# Reading binder changes at the surface of ZraR

A binder at this site on ZraR, a transcriptional regulatory protein from Candidatus Brocadiales, has to cover a hydrophobic patch while accommodating the acidic and basic side chains around it. Burying greasy surface is favorable, but burying a polar group without a partner is costly.

Target sequence: MNEKVLVIDDTEIIVSLFKRFLLRQGYDISTAYSYHGAMAKMGNIEFDLVLTDIDLGEDKSGIDILKEVKRTNPACPVILCTGNPDILTMSEARRIGAYDCMYKPVNLETLSHRINSALGNKTVSDIL

Starting binder, 88 residues: MKKEDIILKLNGKEYTFDEAAEIVGKYFPGKDEKKGIKEYLKNNEKEFKKEFEKFLDKLDEIDEKDLQLILTVIQLQKYLEKEGILNQ

Co-folded model of the target and the binder:
């Protein structure tokens, strides 16, 4: 069974690069390019992890996606990506329940480890 | 942050932003390899993305090192343009 990951960024090439990398890692990838696109996907699919950019080029942001994920499926880890790491924004994201926030440019090997760690809470529990 | 201050350390190599952009620019259709990414992001994103996605479907042509370099350059290009650091 492949974990289901939703990848959200308003830049289609970035979504395609993440999707290609994560498909190679064995994940089942869905994509969205906006807040409303993400909401539509989450209305149809229960995701095991959400990866989202904070800046979506619109009035809704990745913080708004984080809030909605934690409201509807609080067990689902959310990893945020940001090009402008603001201490206040990072503190707010953590308070809302973000699993992690990664700085751009994103290192793909690091991302893979962060996703495995986020999903591996269940796997680590099984081992211990 | 200025463009000249950016040093990319990837795969055991160091690149200036311009060096990395030139290497990555060879994957983008355009008249100027150094400016291909910039033109893509500004003017013809939909059409250029289609060609780029077609290229990404060729799994044998892009290893993880090149995938990382492409992602890094695109994310930096977008950041620098948003912050007004890159000249057009």
């Amino acid at each position: 069974m492949n974990e289901k990951v939703l990848v959200i960024d308003d830049t289609e090439i970035i979504v395609s690069l993440f999707k290609r990398f994560l498909l190679r890692q064995g994940y089942d990838i869905s994509t969205a390019y906006s807040y409303h696109g993400a909401m539509a996907k989450m209305g149809n699919i229960e995701f095991d992890l959400v990866l989202t950019d904070i800046d979506l080029g619109e009035d809704k942001s990745g913080i708004d996606i984080l809030k909605e994920v934690k409201r509807t499926n609080p067990a689902c880890p959310v990893i945020l990506c940001t090009g402008n790491p603001d201490i206040l924004t990072m503190s707010e994201a953590r308070r809302i329940g973000a699993y992690d926030c990664m700085y751009k440019p994103v290192n793909l090997e690091t991302l893979s480890h962060r996703i495995n760690s986020a999903l591996g809470n269940k796997t680590v529990s099984d081992i211990l | 942050m200025k463009k000249e201050d950016i040093i990319l350390k990837l795969n055991g190599k160091e690149y200036t932003f311009d060096e990395a952009a030139e290497i990555v620019g060879k994957y983008f259709p355009g008249k100027d390899e150094k400016k291909g990414i910039k033109e893509y992001l500004k003017n013809n994103e939909k059409e250029f993305k289609k060609e780029f996605e077609k290229f990404l479907d060729k799994l044998d042509e892009i290893d993880e090192k090149d995938l990382q370099l492409i992602l890094t350059v695109i994310q930096l290009q977008k950041y620098l343009e948003k912050e007004g650091i890159l000249n057009q």

The structures here are computed models, so every effect on binding is a prediction, not a measurement.

At the start, the binder's fourth helix lies across target I14, L17, F18 and F21, while its third reaches target I13 and R20. Each variant changes binder residues in the running best, initially the starting design.

## K49->R and I62->V

Q: Do K49->R and I62->V affect predicted binding?

A: They seem to: binding improves, and this variant becomes the running best. K49 has no lasting contact, whereas R49 in helix 3 forms a salt bridge with target E12. In a loop, I62 only grazes target R20, but V62's backbone hydrogen-bonds to target R24. Binder D60 also pairs with R20. Better pairing of the rim's charges may explain the gain, though neither change is isolated.

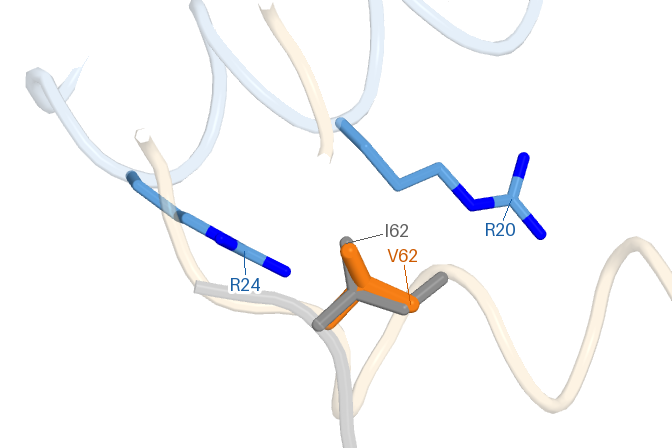
I62->V near target R20 and R24, with the old side chain gray, the new one orange and target residues blue. In every panel, a dashed line is a polar contact in that particular model; the discussion ignores those that don't recur across predictions.

## R49->Q and I70->M

Q: Is the R49->Q, I70->M variant predicted to be stronger or weaker than the running best?

A: Weaker, so it is dropped. Neutral glutamine gives up the salt bridge and hardly reaches target E12. In helix 4, methionine rests against target L17 as isoleucine does. The missing charge is a plausible cause, but methionine may contribute.

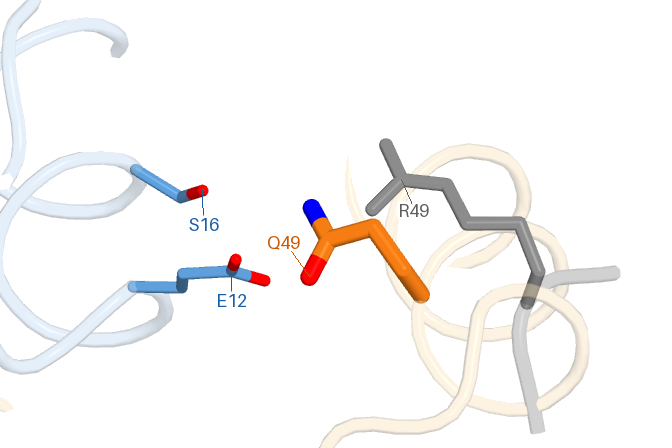
R49->Q near target E12 and S16, with the old binder laid onto the new pose.

## G25->S

Q: Say we put G25->S into the binder. Is a gain, a loss or no real change expected?

A: No real change, and the running best stays. Neither glycine nor serine at this helix 1 position engages the target, which probably leaves the added hydroxyl little to affect.

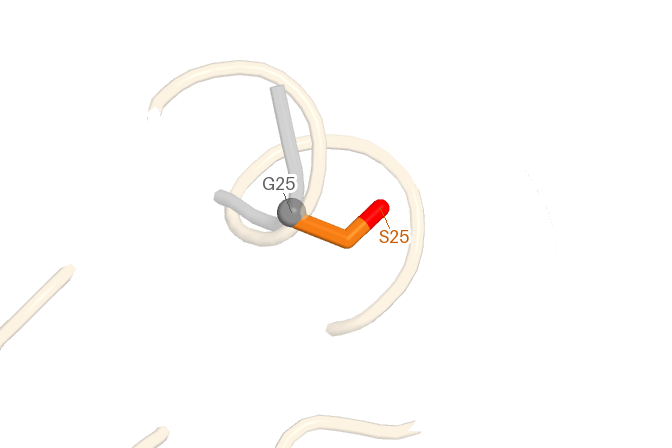
G25->S, with no target residue close enough to draw.

## L59->F, E64->K and I70->V

Q: What do L59->F, E64->K and I70->V do to predicted affinity?

A: Affinity falls sharply, and none is kept. Phenylalanine in helix 3 lies against target R20 and R24, losing leucine's contact with target L17. E64 touches target F21 and hydrogen-bonds to Q25, while lysine only brushes target E109. The shorter V70 scarcely reaches L17. Binder D60 also loses its salt bridge, so the damage may be cumulative.

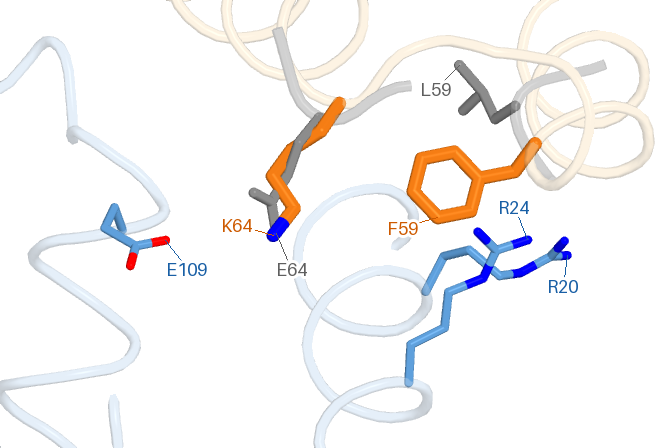
L59->F and E64->K near target R20, R24 and E109, with the old binder laid onto the new pose.

## L76->F

Q: Is the L76->F variant likely to gain or lose affinity?

A: It is predicted to lose affinity and is set aside. Both side chains sit against target P105 from helix 4, so the contacts do not explain the loss.

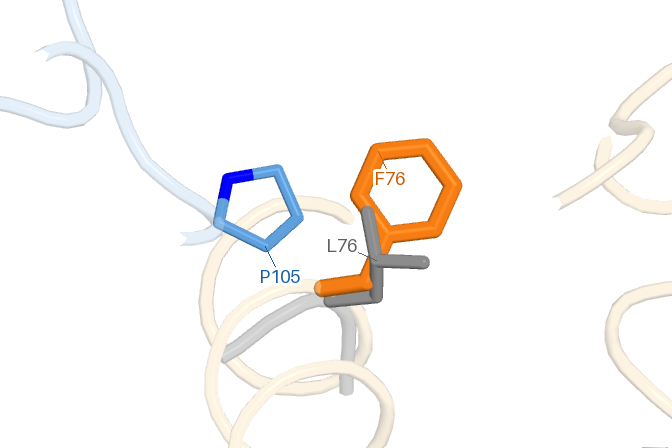
L76->F beside target P105.

## L56->Q, E64->W and Q75->I

Q: Do L56->Q, E64->W and Q75->I affect predicted binding?

A: They seem to: binding weakens greatly, and the variant, which has no reliable modelled placement, is dropped. In the running best, L56's backbone bonds to target R20, E64 to target Q25, and Q75 to the backbone of target V106. Isoleucine cannot replace that last hydrogen bond, one possible cause among several.

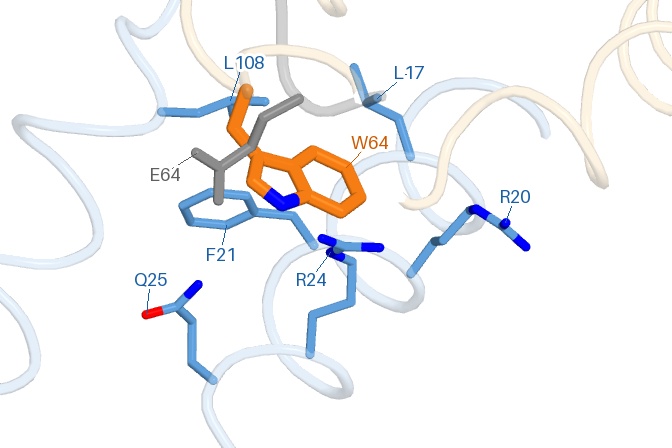
E64->W near target F21, R24 and Q25.

## K3->L

Q: Is the K3->L variant predicted to be stronger or weaker than the running best?

A: Weaker, so K3 stays. Neither residue in this N-terminal loop holds on to the target. Farther away, binder L59 slips from target L17 and R24 toward S16 and R20, but the contacts do not reveal why.

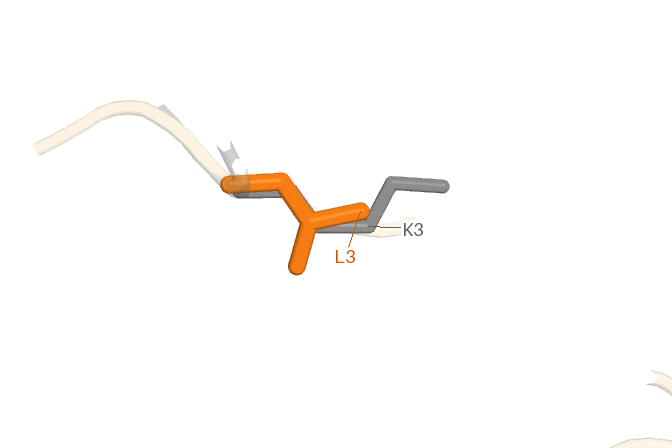
K3->L, with no target residue close enough to draw.

## L59->I, V62->T and I70->M

Q: Say we introduce L59->I, V62->T and I70->M. Is a gain, a loss or no real change expected?

A: A large loss, and all are discarded. T62 keeps the backbone bond to target R24, and M70 still meets target L17. Isoleucine 59, however, only skims target R20, giving up leucine's hold on L17 and R24. Branching nearer the backbone may fit poorly here, though the other changes could share the blame.

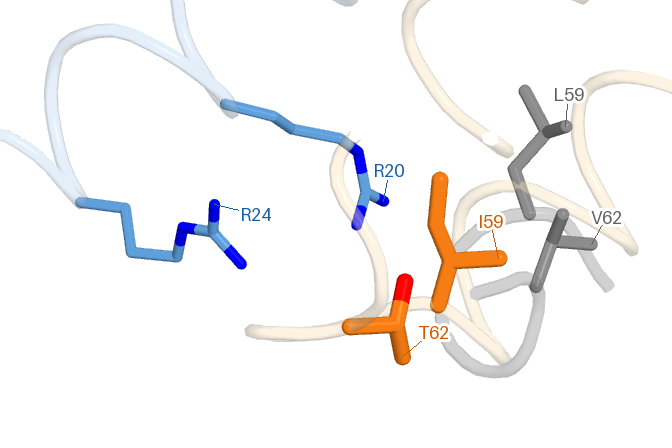
L59->I and V62->T near target R20 and R24, with the old binder laid onto the new pose.

## E33->D, E39->K and I74->F

Q: What do E33->D, E39->K and I74->F do to predicted affinity?

A: Affinity increases, and all three enter the running best. Positions 33 and 39 make no lasting target contact before or after. In helix 4, I74 touches target I13 and I14, while phenylalanine touches only I13. Nearby, binder Q75 gains target I14 and binder K78 gains a salt bridge with target D9. The ring may reseat the helix, but this variant alone cannot assign credit.

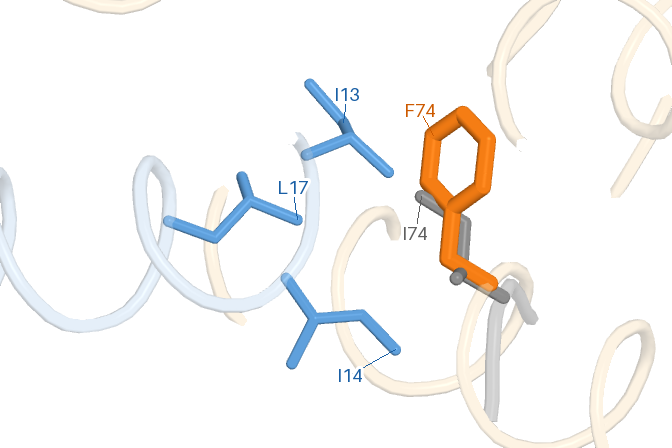
I74->F near target I13, I14 and L17.

## L59->V, L67->V and K78->R

Q: Is the L59->V, L67->V, K78->R variant likely to gain or lose affinity?

A: It is predicted to lose a great deal and is dropped. V59 keeps target L17, but its backbone bond moves from target R24 to R20. V67 loses leucine's contact with target F21 and R24. Arginine 78 keeps target D10 and T11 but not D9. The smaller valines may leave the hydrophobic patch underfilled.

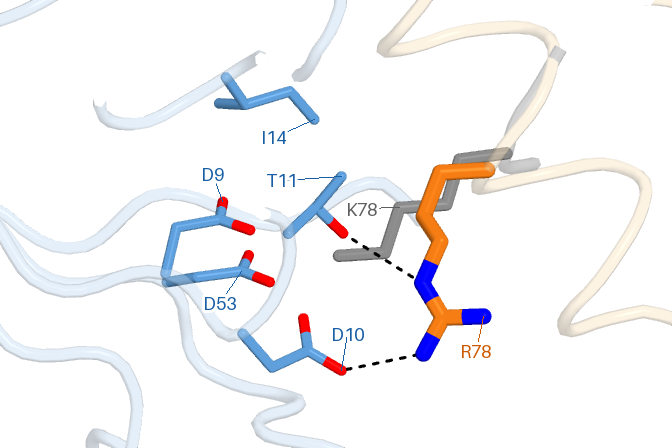
K78->R near target D9, D10 and T11.

## F52->M, L67->Y and Q75->N

Q: Do F52->M, L67->Y and Q75->N affect predicted binding?

A: They seem to: binding weakens severely, no dependable pose emerges, and none is kept. Methionine removes a ring lying against target E12 and I13. Tyrosine brings bulk and a hydroxyl toward target F21. Asparagine may be too short for glutamine's bond to the target V106 backbone. Any of these could matter.

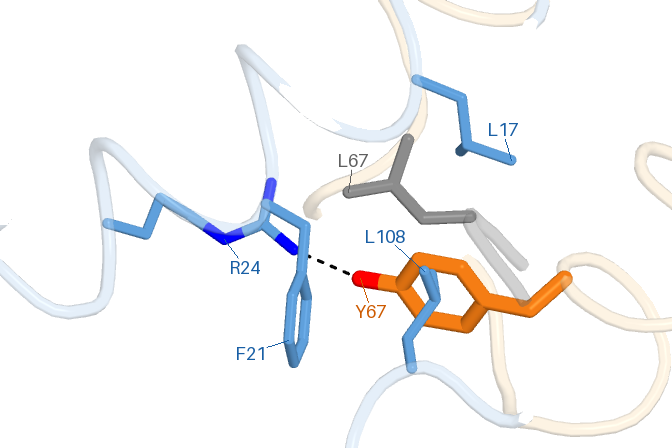
L67->Y near target L17, F21, R24 and L108.

## Q68->L

Q: Is the Q68->L variant predicted to be stronger or weaker than the running best?

A: Much weaker, with no trustworthy placement, so Q68 stays. From helix 4, glutamine hydrogen-bonds to the backbone of target V106 and L108. Leucine is similar in size but has no amide, which suggests that this spot needs a polar partner for the target's main chain.

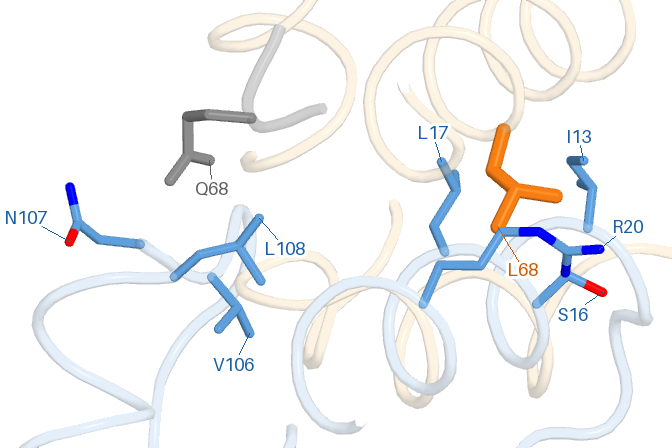
Q68->L near target V106, N107 and L108, with the variant laid onto the earlier design's pose.

## R49->K and F55->Y

Q: Say we make R49->K and F55->Y. Is a gain, a loss or no real change expected?

A: A large loss, so neither carries forward. Lysine preserves the salt bridge with target E12, but tyrosine in helix 3 loses phenylalanine's contact with target I13. Its hydroxyl may be unwelcome in these hydrophobic surroundings, although lysine cannot be cleared.

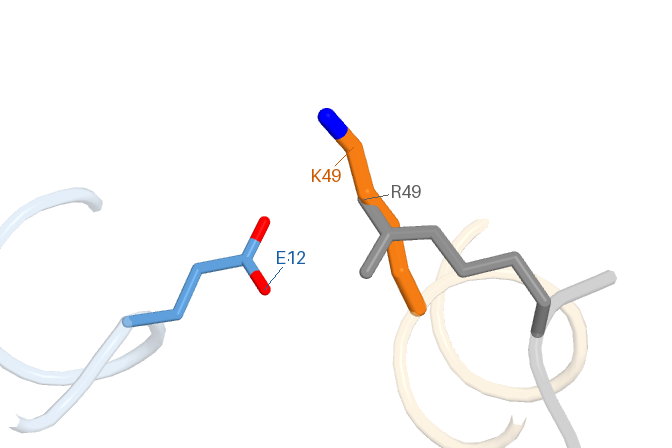
R49->K beside target E12.

## L41->N, E64->W and K78->R

Q: What do L41->N, E64->W and K78->R do to predicted affinity?

A: Affinity drops steeply, and the running best stands. In helix 2, asparagine loses leucine's faint contact with target T11 and I13. Tryptophan lies against target F21 and R24 but forfeits glutamate's bond to Q25. Arginine keeps target T11 yet loses lysine's salt bridges with D9 and D10. Added bulk may not repay the lost polar pairing.

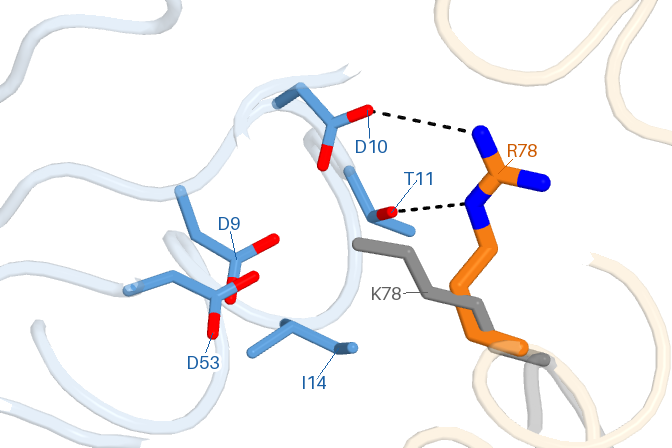
K78->R near target D9, D10, T11 and D53.

## D60->H

Q: Is the D60->H variant likely to gain or lose affinity?

A: It is expected to lose affinity and is not kept. Aspartate in helix 3 forms a salt bridge with target R20, and its backbone bonds to target R24. Histidine only grazes both, probably because it offers these arginines no negative charge.

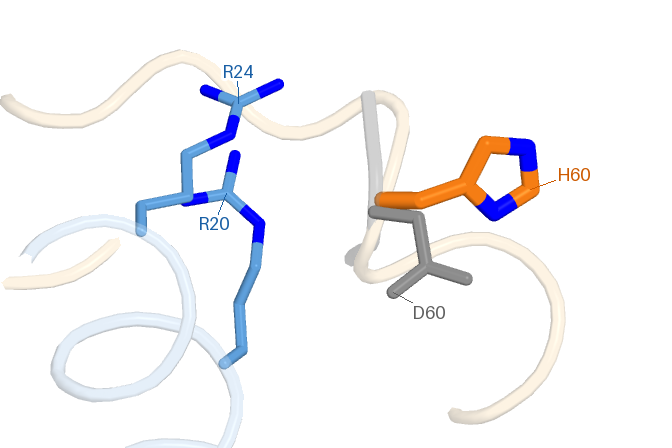
D60->H near target R20 and R24.

## L69->I

Q: Does L69->I affect predicted binding?

A: It seems to: binding improves, giving a new running best. Neither side chain at this helix 4 position engages the target, and binder N43 even stops resting against target E12. The contacts leave the gain unexplained.

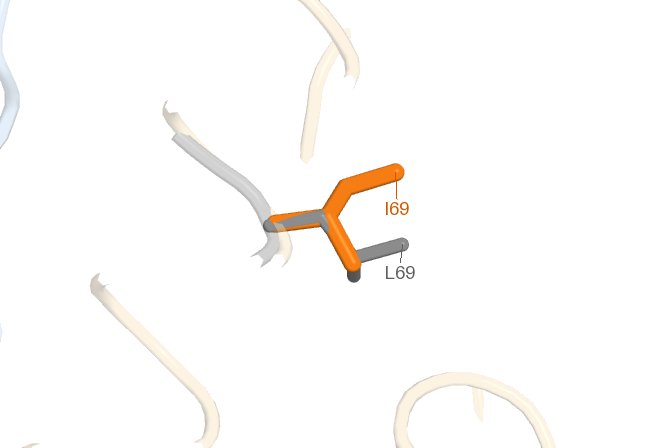
L69->I, with no target residue close enough to draw.

## L67->F and L71->R

Q: Is the L67->F, L71->R variant predicted to be stronger or weaker than the running best?

A: Far weaker, with no credible pose, so both leucines stay. L67 meets target F21, and L71 nestles among target L17, F18 and L108. Arginine would likely bury an unpaired charge there, and the larger ring at 67 may add crowding.

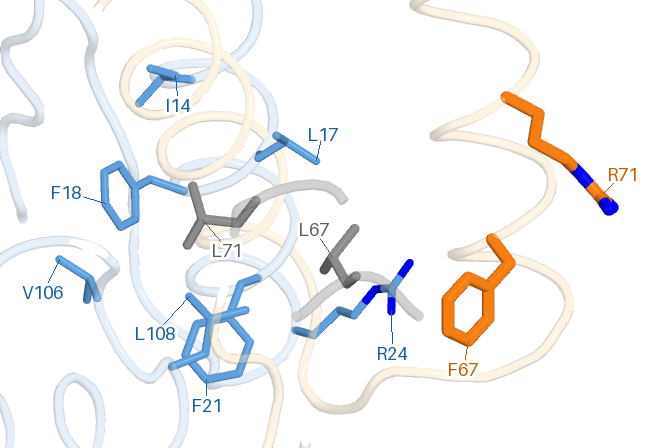
L67->F and L71->R near target L17, F18, F21 and L108, with the variant laid onto the earlier design's pose.

## F74->I

Q: Say we make F74->I. Is a gain, a loss or no real change expected?

A: A large loss, so F74 stays. Isoleucine regains target I14 alongside I13, yet binder K78 loses its bridge to target D9 and binder E64 its bond to target Q25. This lone reversal supports a role for phenylalanine in the earlier gain, perhaps through how it positions helix 4.

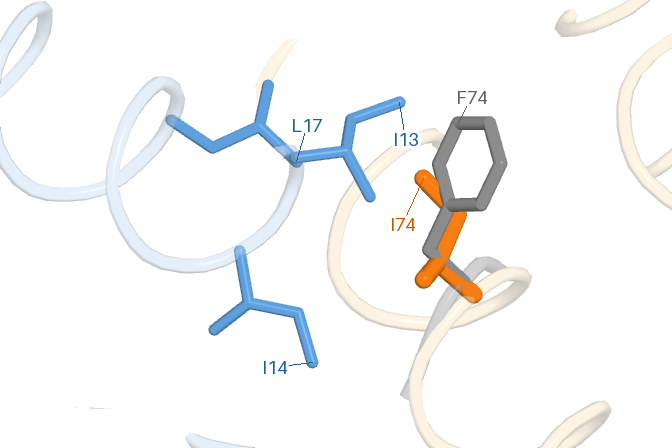
F74->I near target I13, I14 and L17.

## What this target wants

The best design overall carries E33->D, E39->K, K49->R, I62->V, L69->I and I74->F. It is predicted to bind far better than the start, through a confidently modelled interface.

Final binder: MKKEDIILKLNGKEYTFDEAAEIVGKYFPGKDDKKGIKKYLKNNEKEFRKEFEKFLDKLDEVDEKDLQIILTVFQLQKYLEKEGILNQ

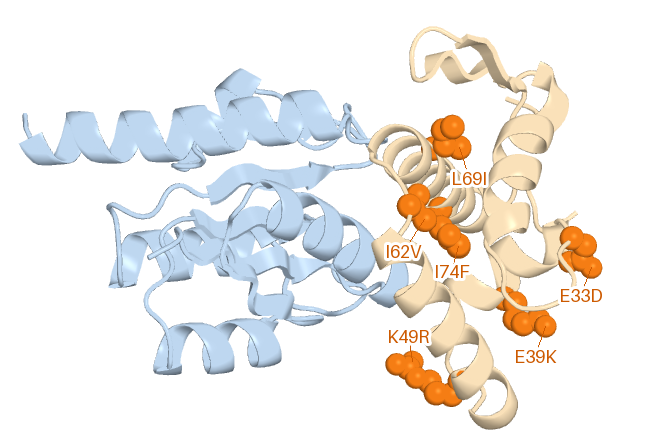
The final complex, with the target pale blue, the binder pale orange and side chains that differ from the start as orange spheres.

The predictions favor a closely fitted hydrophobic center: binder F52, F55 and F74 against target I13, and binder L59, L67, I70 and L71 over target L17, F18, F21 and L108. They also favor glutamines at binder 68 and 75, bonding to the target backbone around V106. At the rim, they favor complementary partners: binder R49 for target E12, D60 for target R20, E64 for target Q25, and K78 for target D9 and D10.

Single changes most directly support binder D60, Q68, F74 and L76, plus K3 and I69 for unexplained reasons. The other preferences rest on grouped changes and modelled contacts. The predictions argue against removing backbone-binding amides, neutralizing paired charges, resizing the central leucines, or putting charge into the hydrophobic patch.